Engineer: The target is citrate lyase acyl carrier protein from Bacillota: MEIKKAAVAGTMESSDVYVEIKPASDIAVQIESVVAQQFGEEIERVVRQVLEENGVKGAHVSLNDKGAVECVIRARVETAIRRGEGERDQ

The starting nanobody, numbered sequentially along its chain, is: QLQLVETGGGLVKPGGSLRLSCVVSGFTSSYYLDAWVRQAPGKELEWVSVIFSYNGHIKYEDSVKGRFTISTDNAKNTLYLQMSSLKPEDTAVYYCARYDLDDDSGKYWGQGTQVTVSS

Predicted structure:
Amino acid sequence: MEIKKAAVAGTMESSDVYVEIKPASDIAVQIESVVAQQFGEEIERVVRQVLEENGVKGAHVSLNDKGAVECVIRARVETAIRRGEGERDQ
Amino acid sequence: QLQLVETGGGLVKPGGSLRLSCVVSGFTSSYYLDAWVRQAPGKELEWVSVIFSYNGHIKYEDSVKGRFTISTDNAKNTLYLQMSSLKPEDTAVYYCARYDLDDDSGKYWGQGTQVTVSS
């Protein structure tokens, strides 16, 4: 999938993650989390895995994690990808 | 008002089986994820399994793969977790959760059901 526009998904609420995605020529991931020093590598690996599974070759992704479980992180990243791809592609 | 109600918890011996149910009412979106999440005494929340409504994809946490099965019955608005080969470390409060993927503020959790695996 191609990221065509900036998009967001999620919230800053407890047990959630706020995801921003923007078009880019490369892949870059930034993570803010209260547990980033212990879990930042795992969160980044999950984000990069979701990008790869969806065929995203270029995007800058920022996460602000408020304690989301992994499946929520995956879902919010996937939703951000779909929103950035544009829903009018048929 | 949207509600999620878990049932099916209880006491079971190691190696036993249980089926958890989560009845969802008051929800109108077709774009969501459903998850089973658990919390053992003194531990953080741990996701167990997720199913995505829009593509039917299912994911399992590694420690439950091959033992637990998530499923849905859309006619009854019910999410299931079939648990087999239960171990003492599966002892936890199990929650069902639904995240609306069209409305990011739409996050809903049940009150939980206790599962205890003990000899």

Analyst: All structures and changes in binding here are computed predictions, not measurements.

Engineer: The first step is Y99I with D104K in CDR3. Binder Y99 touches target V72 and hydrogen-bonds to the S15 backbone, while binder D104 salt-bridges to target R76 and R83 and lies against A9 and G10. Tighter or looser binding afterward?

Analyst: Far looser, by prediction, so the start remains the running best. The variant has no reliable pose. Lysine probably repels the arginines, though either edit could be responsible.

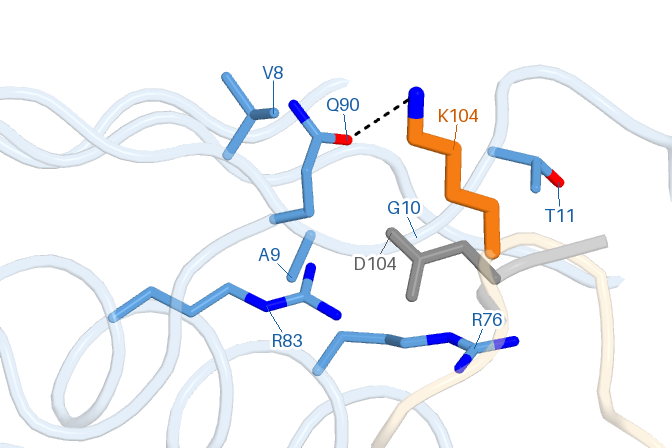
D104K near target G10, R76 and R83, with the old side chain gray, the new one orange and target residues blue. The close-ups each come from a single predicted structure, whose polar contacts are dashed; only those that persist from model to model count as bonds in the text.

Engineer: In CDR2, F52 rests against target A75, and H57 has no steady partner. Is the F52Y, H57R variant worse at binding than the running best?

Analyst: No, it's predicted to be better, and both edits carry forward. Binder Y52 touches target R74 and A75 and hydrogen-bonds to the C71 backbone. Binder R57 salt-bridges to target E53, despite nearby R74. Either new bond could explain the gain.

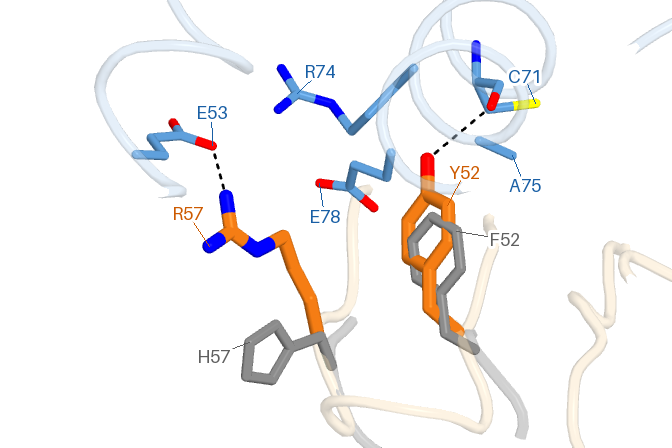
F52Y and H57R with target E53, C71, R74 and A75.

Engineer: Suppose someone swaps in D100Q and D104T in CDR3. Binder D100 grazes target R76, and binder D104 pairs with target R76 and R83. Would that be an upgrade?

Analyst: No, a large predicted downgrade, with no dependable pose. Removing negative charge beside these arginines is a plausible cause.

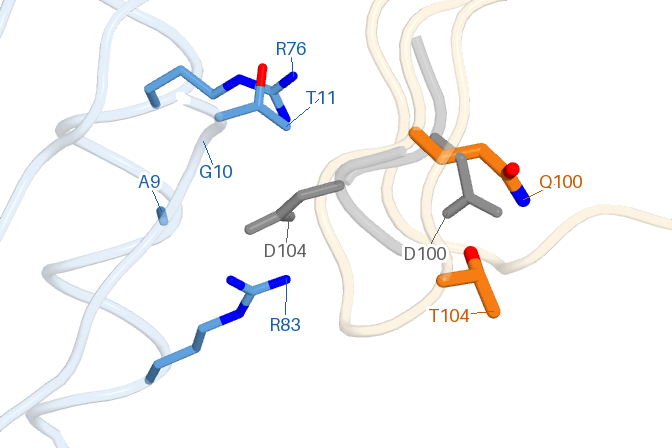
D104T and D100Q, laid onto the earlier design's pose, near target G10, R76 and R83.

Engineer: I only have budget for variants that improve binding. CDR3's K107 salt-bridges to target E13 and D16 and hydrogen-bonds to T11, but sits near R76. Does K107N qualify?

Analyst: It doesn't; predicted binding drops sharply, and the placement becomes uncertain. Neutral asparagine presumably gives up the salt bridges without supplying a replacement.

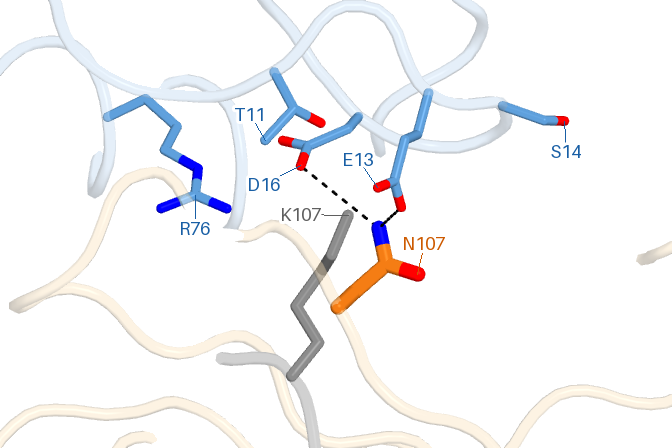
K107N with target T11, E13, D16 and R76.

Engineer: Y31 in CDR1 hydrogen-bonds to target T79 and leans on R82, and binder D104 still holds target R76 and R83. Tighter or looser after Y31G with D104S?

Analyst: Much looser in the prediction, with no trustworthy pose. The lost aspartate is again a suspect, though glycine could also make CDR1 too flexible.

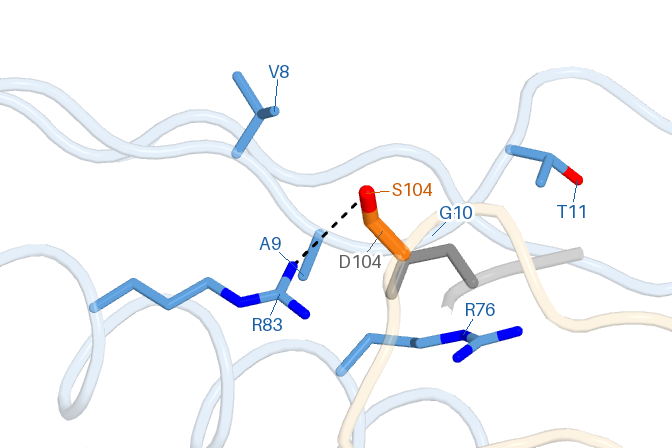
D104S with target A9, G10, R76 and R83.

Engineer: Take Y31Q alone, replacing that same tyrosine against target T79 and R82. Is it worse than the running best?

Analyst: No, they're predicted to be comparable, and the edit isn't kept. Binder Q31 has no lasting contact, while others appear, including binder K59 against target R74. The ring seems dispensable, or those gains offset its loss.

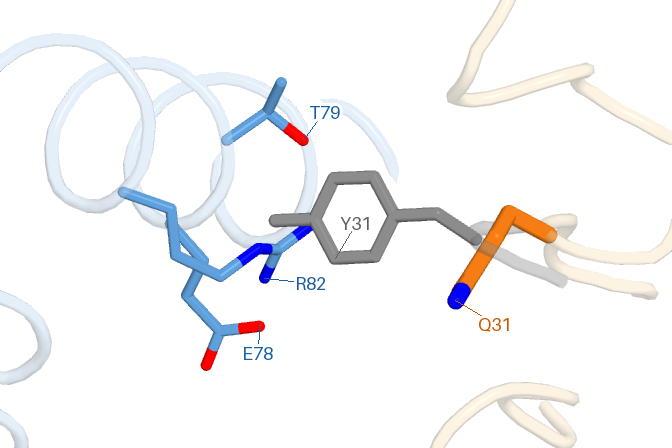
Y31Q with target E78, T79 and R82.

Engineer: Suppose Y31E goes in with Y99F. The binder's tyrosines touch target T79 and R82, and target V72, respectively. An upgrade?

Analyst: Yes, a large predicted upgrade, and the new running best. Binder E31 salt-bridges to target R82 and R88, and binder F99 nestles against target C71, V72 and A75. The pose shifts: binder L33, A35 and L45 meet target R74, C71 and V69 respectively, while binder Y52 leaves target C71 and A75. Charge pairing and a better nonpolar fit may both contribute.

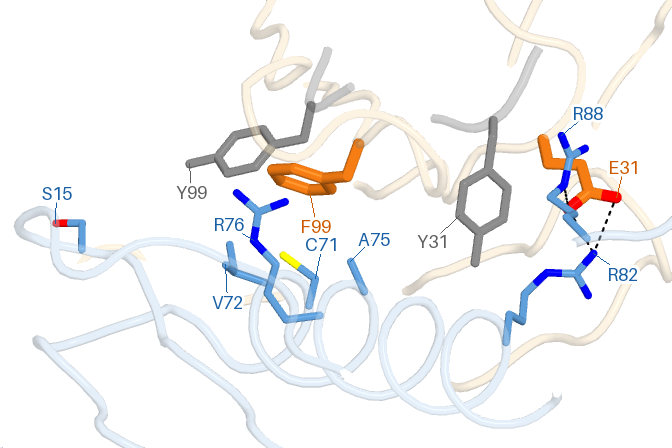
Y31E and Y99F with target C71, V72, A75, R82 and R88.

Engineer: Does K59W with K107H earn a place in my budget? K59 in CDR2 pairs with target E53 and touches R74, and binder K107 pairs with target E13 and D16.

Analyst: It doesn't; computed binding falls steeply. In a shifted pose, binder W59 touches target C71 and binder H107 touches target S15. Losing salt bridges at both positions probably outweighs that packing.

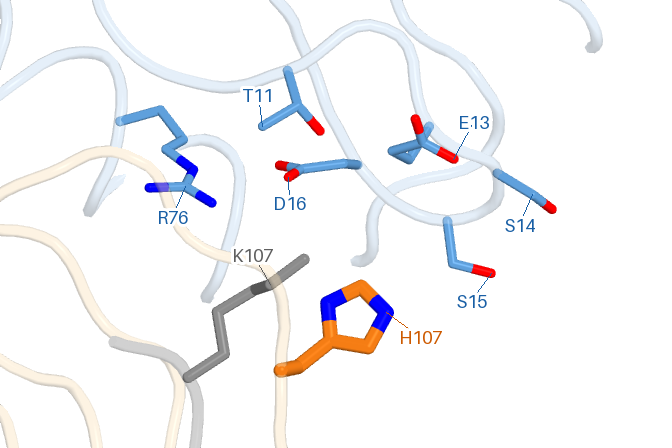
K107H with target E13, S15, D16 and R76.

Engineer: Binder E31 pairs with target R82 and R88, and CDR2's Y54 hydrogen-bonds to target E78. Tighter or looser with E31Q and Y54Q?

Analyst: Far looser, as modelled. Binder Q31 only brushes target R82, and binder Q54 has no stable partner. Glutamine lacks both glutamate's charge and tyrosine's reach, and either may matter.

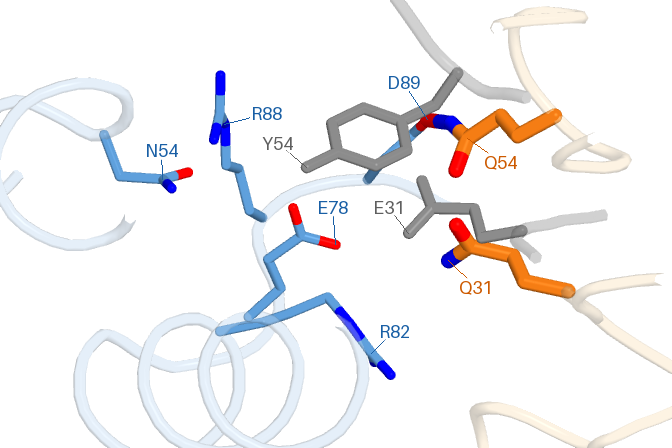
E31Q and Y54Q with target E78, R82 and R88.

Engineer: CDR1's L33 lies against target R74 and A75, and binder R57 now bridges target E53 and E78. Is L33I with R57L worse than the running best?

Analyst: Yes, predicted to be far worse. Binder I33 keeps only target A75, and binder L57 makes no steady contact. Leucine's inability to pair with the glutamates is a likely cause, though isoleucine's branching may also disturb the fit.

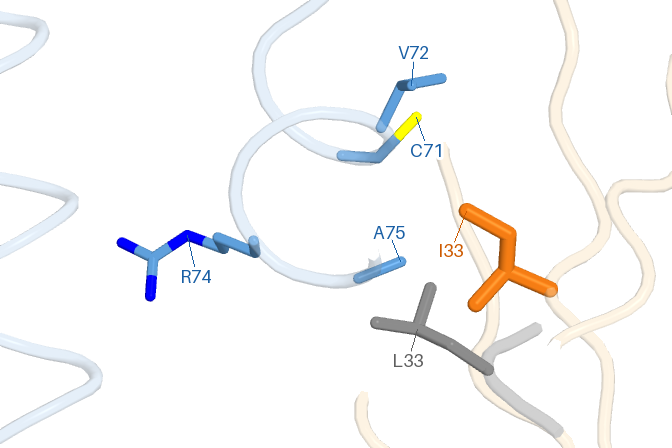
L33I with target C71, V72, R74 and A75.

Engineer: Binder Y52 now rests against target E78. Would swapping in Y52K be an upgrade?

Analyst: No, a large computed downgrade. Lysine does form a salt bridge with target E78, but binder E31 loses its bridge to target R82, and binder L33 leaves target R74 and A75. The ring may help seat the surrounding interface.

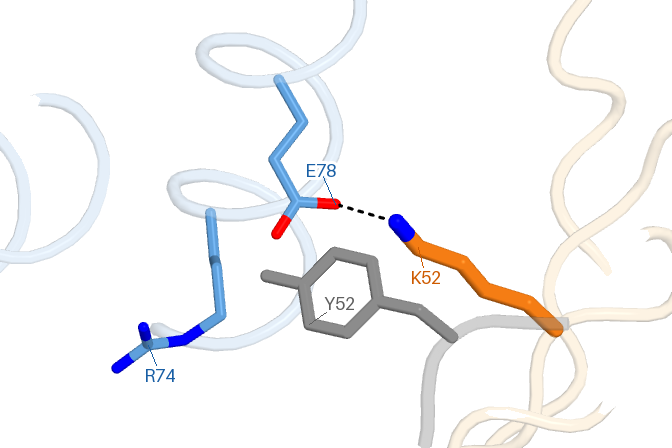
Y52K with target R74 and E78.

Engineer: Does R57H qualify for the budget? It replaces the binder arginine paired with target E53 and E78.

Analyst: It doesn't; predicted binding goes far down. Histidine finds no regular partner, and packing at target V69, C71 and R74 thins. This single edit suggests that arginine's length and positive charge matter here.

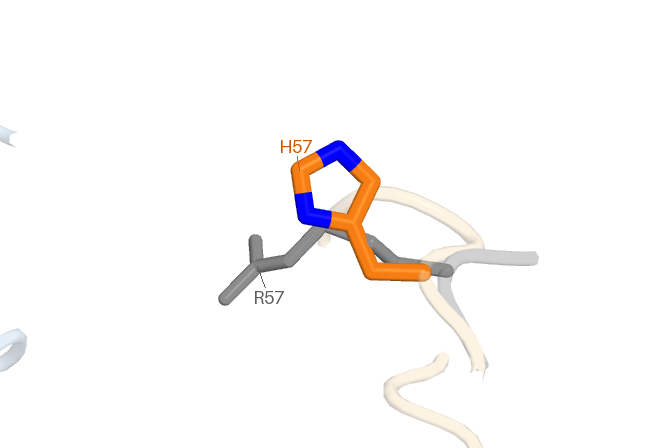
R57H, with the old binder laid onto the new pose and no target residue close enough to draw.

Engineer: Binder K107 still pairs with target E13 and D16, close to R76. Tighter or looser after K107D?

Analyst: Tighter, by prediction, and it becomes the running best. Binder D107 salt-bridges to target R76, apparently turning repulsion into attraction. Asparagine and histidine offer no such replacement for lysine's bridges, which may explain the difference. Binder Y52 also gains a hydrogen bond to target E78, while binder R57 loses its bridge there.

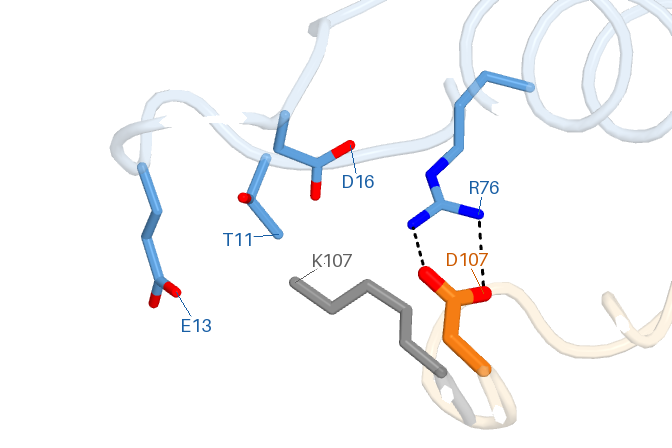
K107D with target T11, E13, D16 and R76.

Engineer: In CDR3, L101 touches target A75, E78 and R82, with its backbone bonded to T79, and binder D103 skims target R83. Is L101H with D103L worse than the running best?

Analyst: Yes, far worse in the prediction. Binder H101 retains only target E78 and T79, and binder L103 settles against target R83. Binder D102 loses its bridge to target R82, and binder D104 loses target G10 and R76. The pair seems to unsettle the loop.

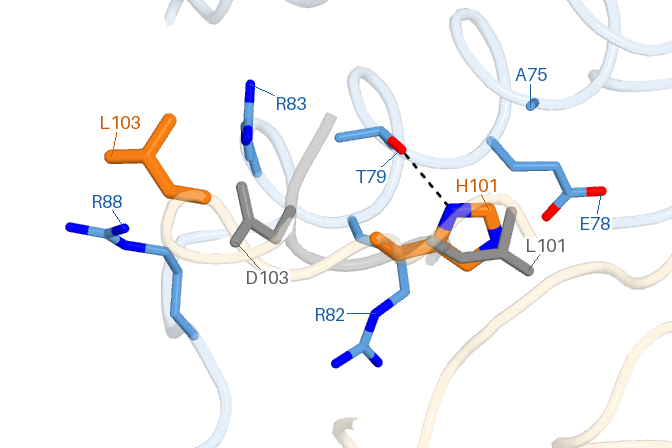
L101H and D103L with target A75, E78, T79, R82 and R83.

Engineer: Suppose D104W goes in alone. The binder's aspartate bonds to the target's G10 backbone, touches R76 and pairs with R83. An upgrade?

Analyst: No, a predicted downgrade. Tryptophan lies against target R83, and binder Y54 loses its bond to target E78. Contact with the ring probably repays only part of the lost polar bonding.

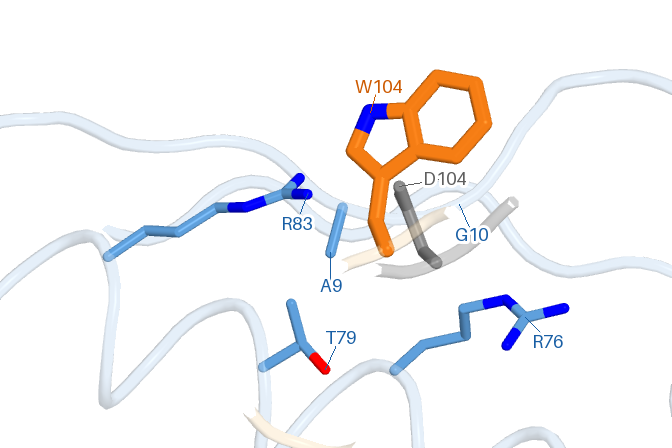
D104W with target G10, R76 and R83.

Engineer: Binder Y52 touches and hydrogen-bonds to target E78, while binder D100 just reaches target T79. Is Y52F with D100E worth my budget?

Analyst: It isn't; expected binding drops a long way. Binder F52 keeps the packing without the bond, and binder E100 still only grazes target T79. Binder D102 and D104 lose bonds to target R82 and G10 respectively. The missing hydroxyl, a disturbed CDR3, or both could be responsible.

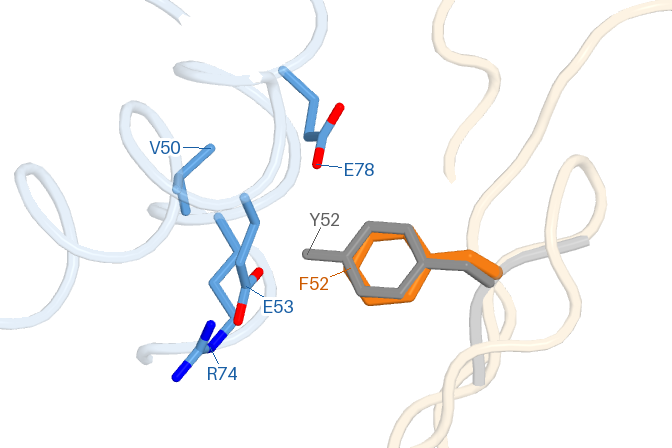
Y52F with target E53, R74 and E78.

Engineer: Binder L33 touches target A75, and binder F99 covers target C71, V72 and A75. Tighter or looser after L33D with F99D?

Analyst: Predicted to be far looser, with no credible pose to inspect. Burying charges against that nonpolar patch is likely to be costly.

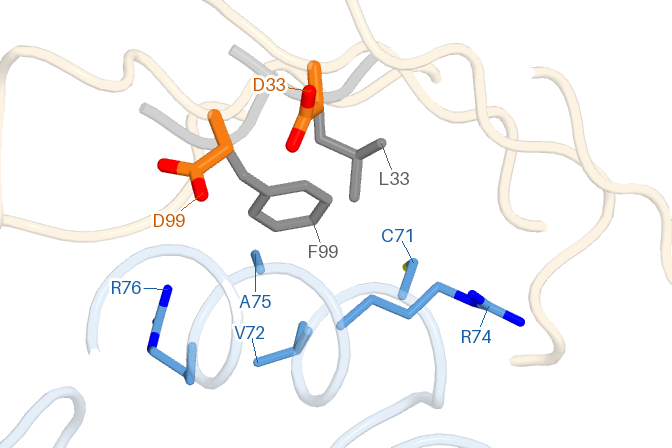
F99D and L33D, laid onto the earlier design's pose, near target C71, V72 and A75.

Engineer: Is Y52K with D104A worse than the running best? Binder Y52 bonds to target E78, and binder D104 engages target G10, R76 and R83.

Analyst: Yes, much worse as computed. Binder K52 bridges target E53 and E78, but binder R57 loses its own bridge to E53, and binder A104 hardly reaches target R83. Lysine may simply compete with its neighbour while alanine gives up an anchor.

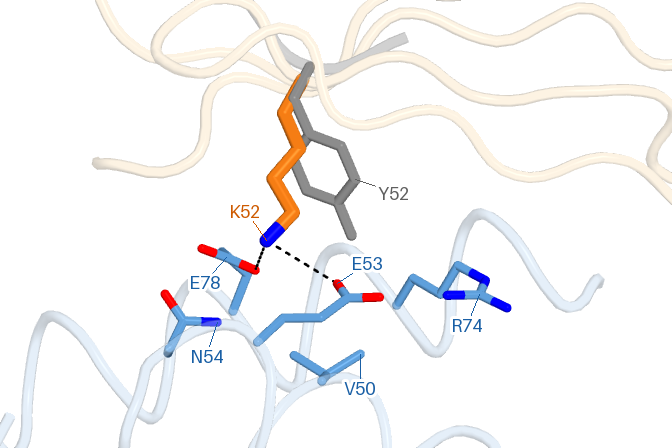
Y52K with target E53, R74 and E78.

Engineer: Which design comes out best overall?

Analyst: The one carrying Y31E, F52Y, H57R, Y99F and K107D, which has a confidently modelled interface and is predicted to bind far better than the start: QLQLVETGGGLVKPGGSLRLSCVVSGFTSSEYLDAWVRQAPGKELEWVSVIYSYNGRIKYEDSVKGRFTISTDNAKNTLYLQMSSLKPEDTAVYYCARFDLDDDSGDYWGQGTQVTVSS

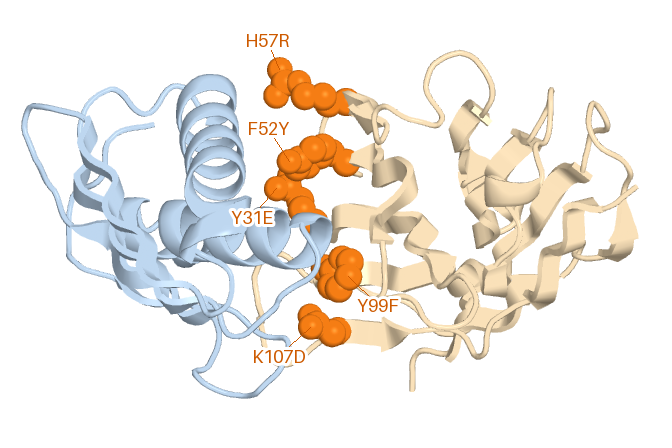
The final complex, with the target pale blue, the binder pale orange and side chains that differ from the start as orange spheres.

Engineer: So what does this target want from a binder?

Analyst: The predictions favor a nonpolar centre ringed by matched charges. Binder L33, A35, F99 and L101, with framework L45 and W47, cover the target's V69, C71, V72 and A75. Acidic side chains suit the target's arginines: binder E31 and D102 face R82, D104 faces R83, and D107 faces R76. The target's glutamates suit positive charges and hydrogen-bond donors, with binder R57 and K59 at E53, and binder Y52 and Y54 at E78.

Single edits give the clearest support for tyrosine at binder position 52, arginine at 57, and aspartate at 104 and 107; the rest relies on paired edits or modelled contacts. The predictions disfavor putting charge in the centre, removing a salt bridge without a replacement, and gaining one contact at the expense of its neighbours.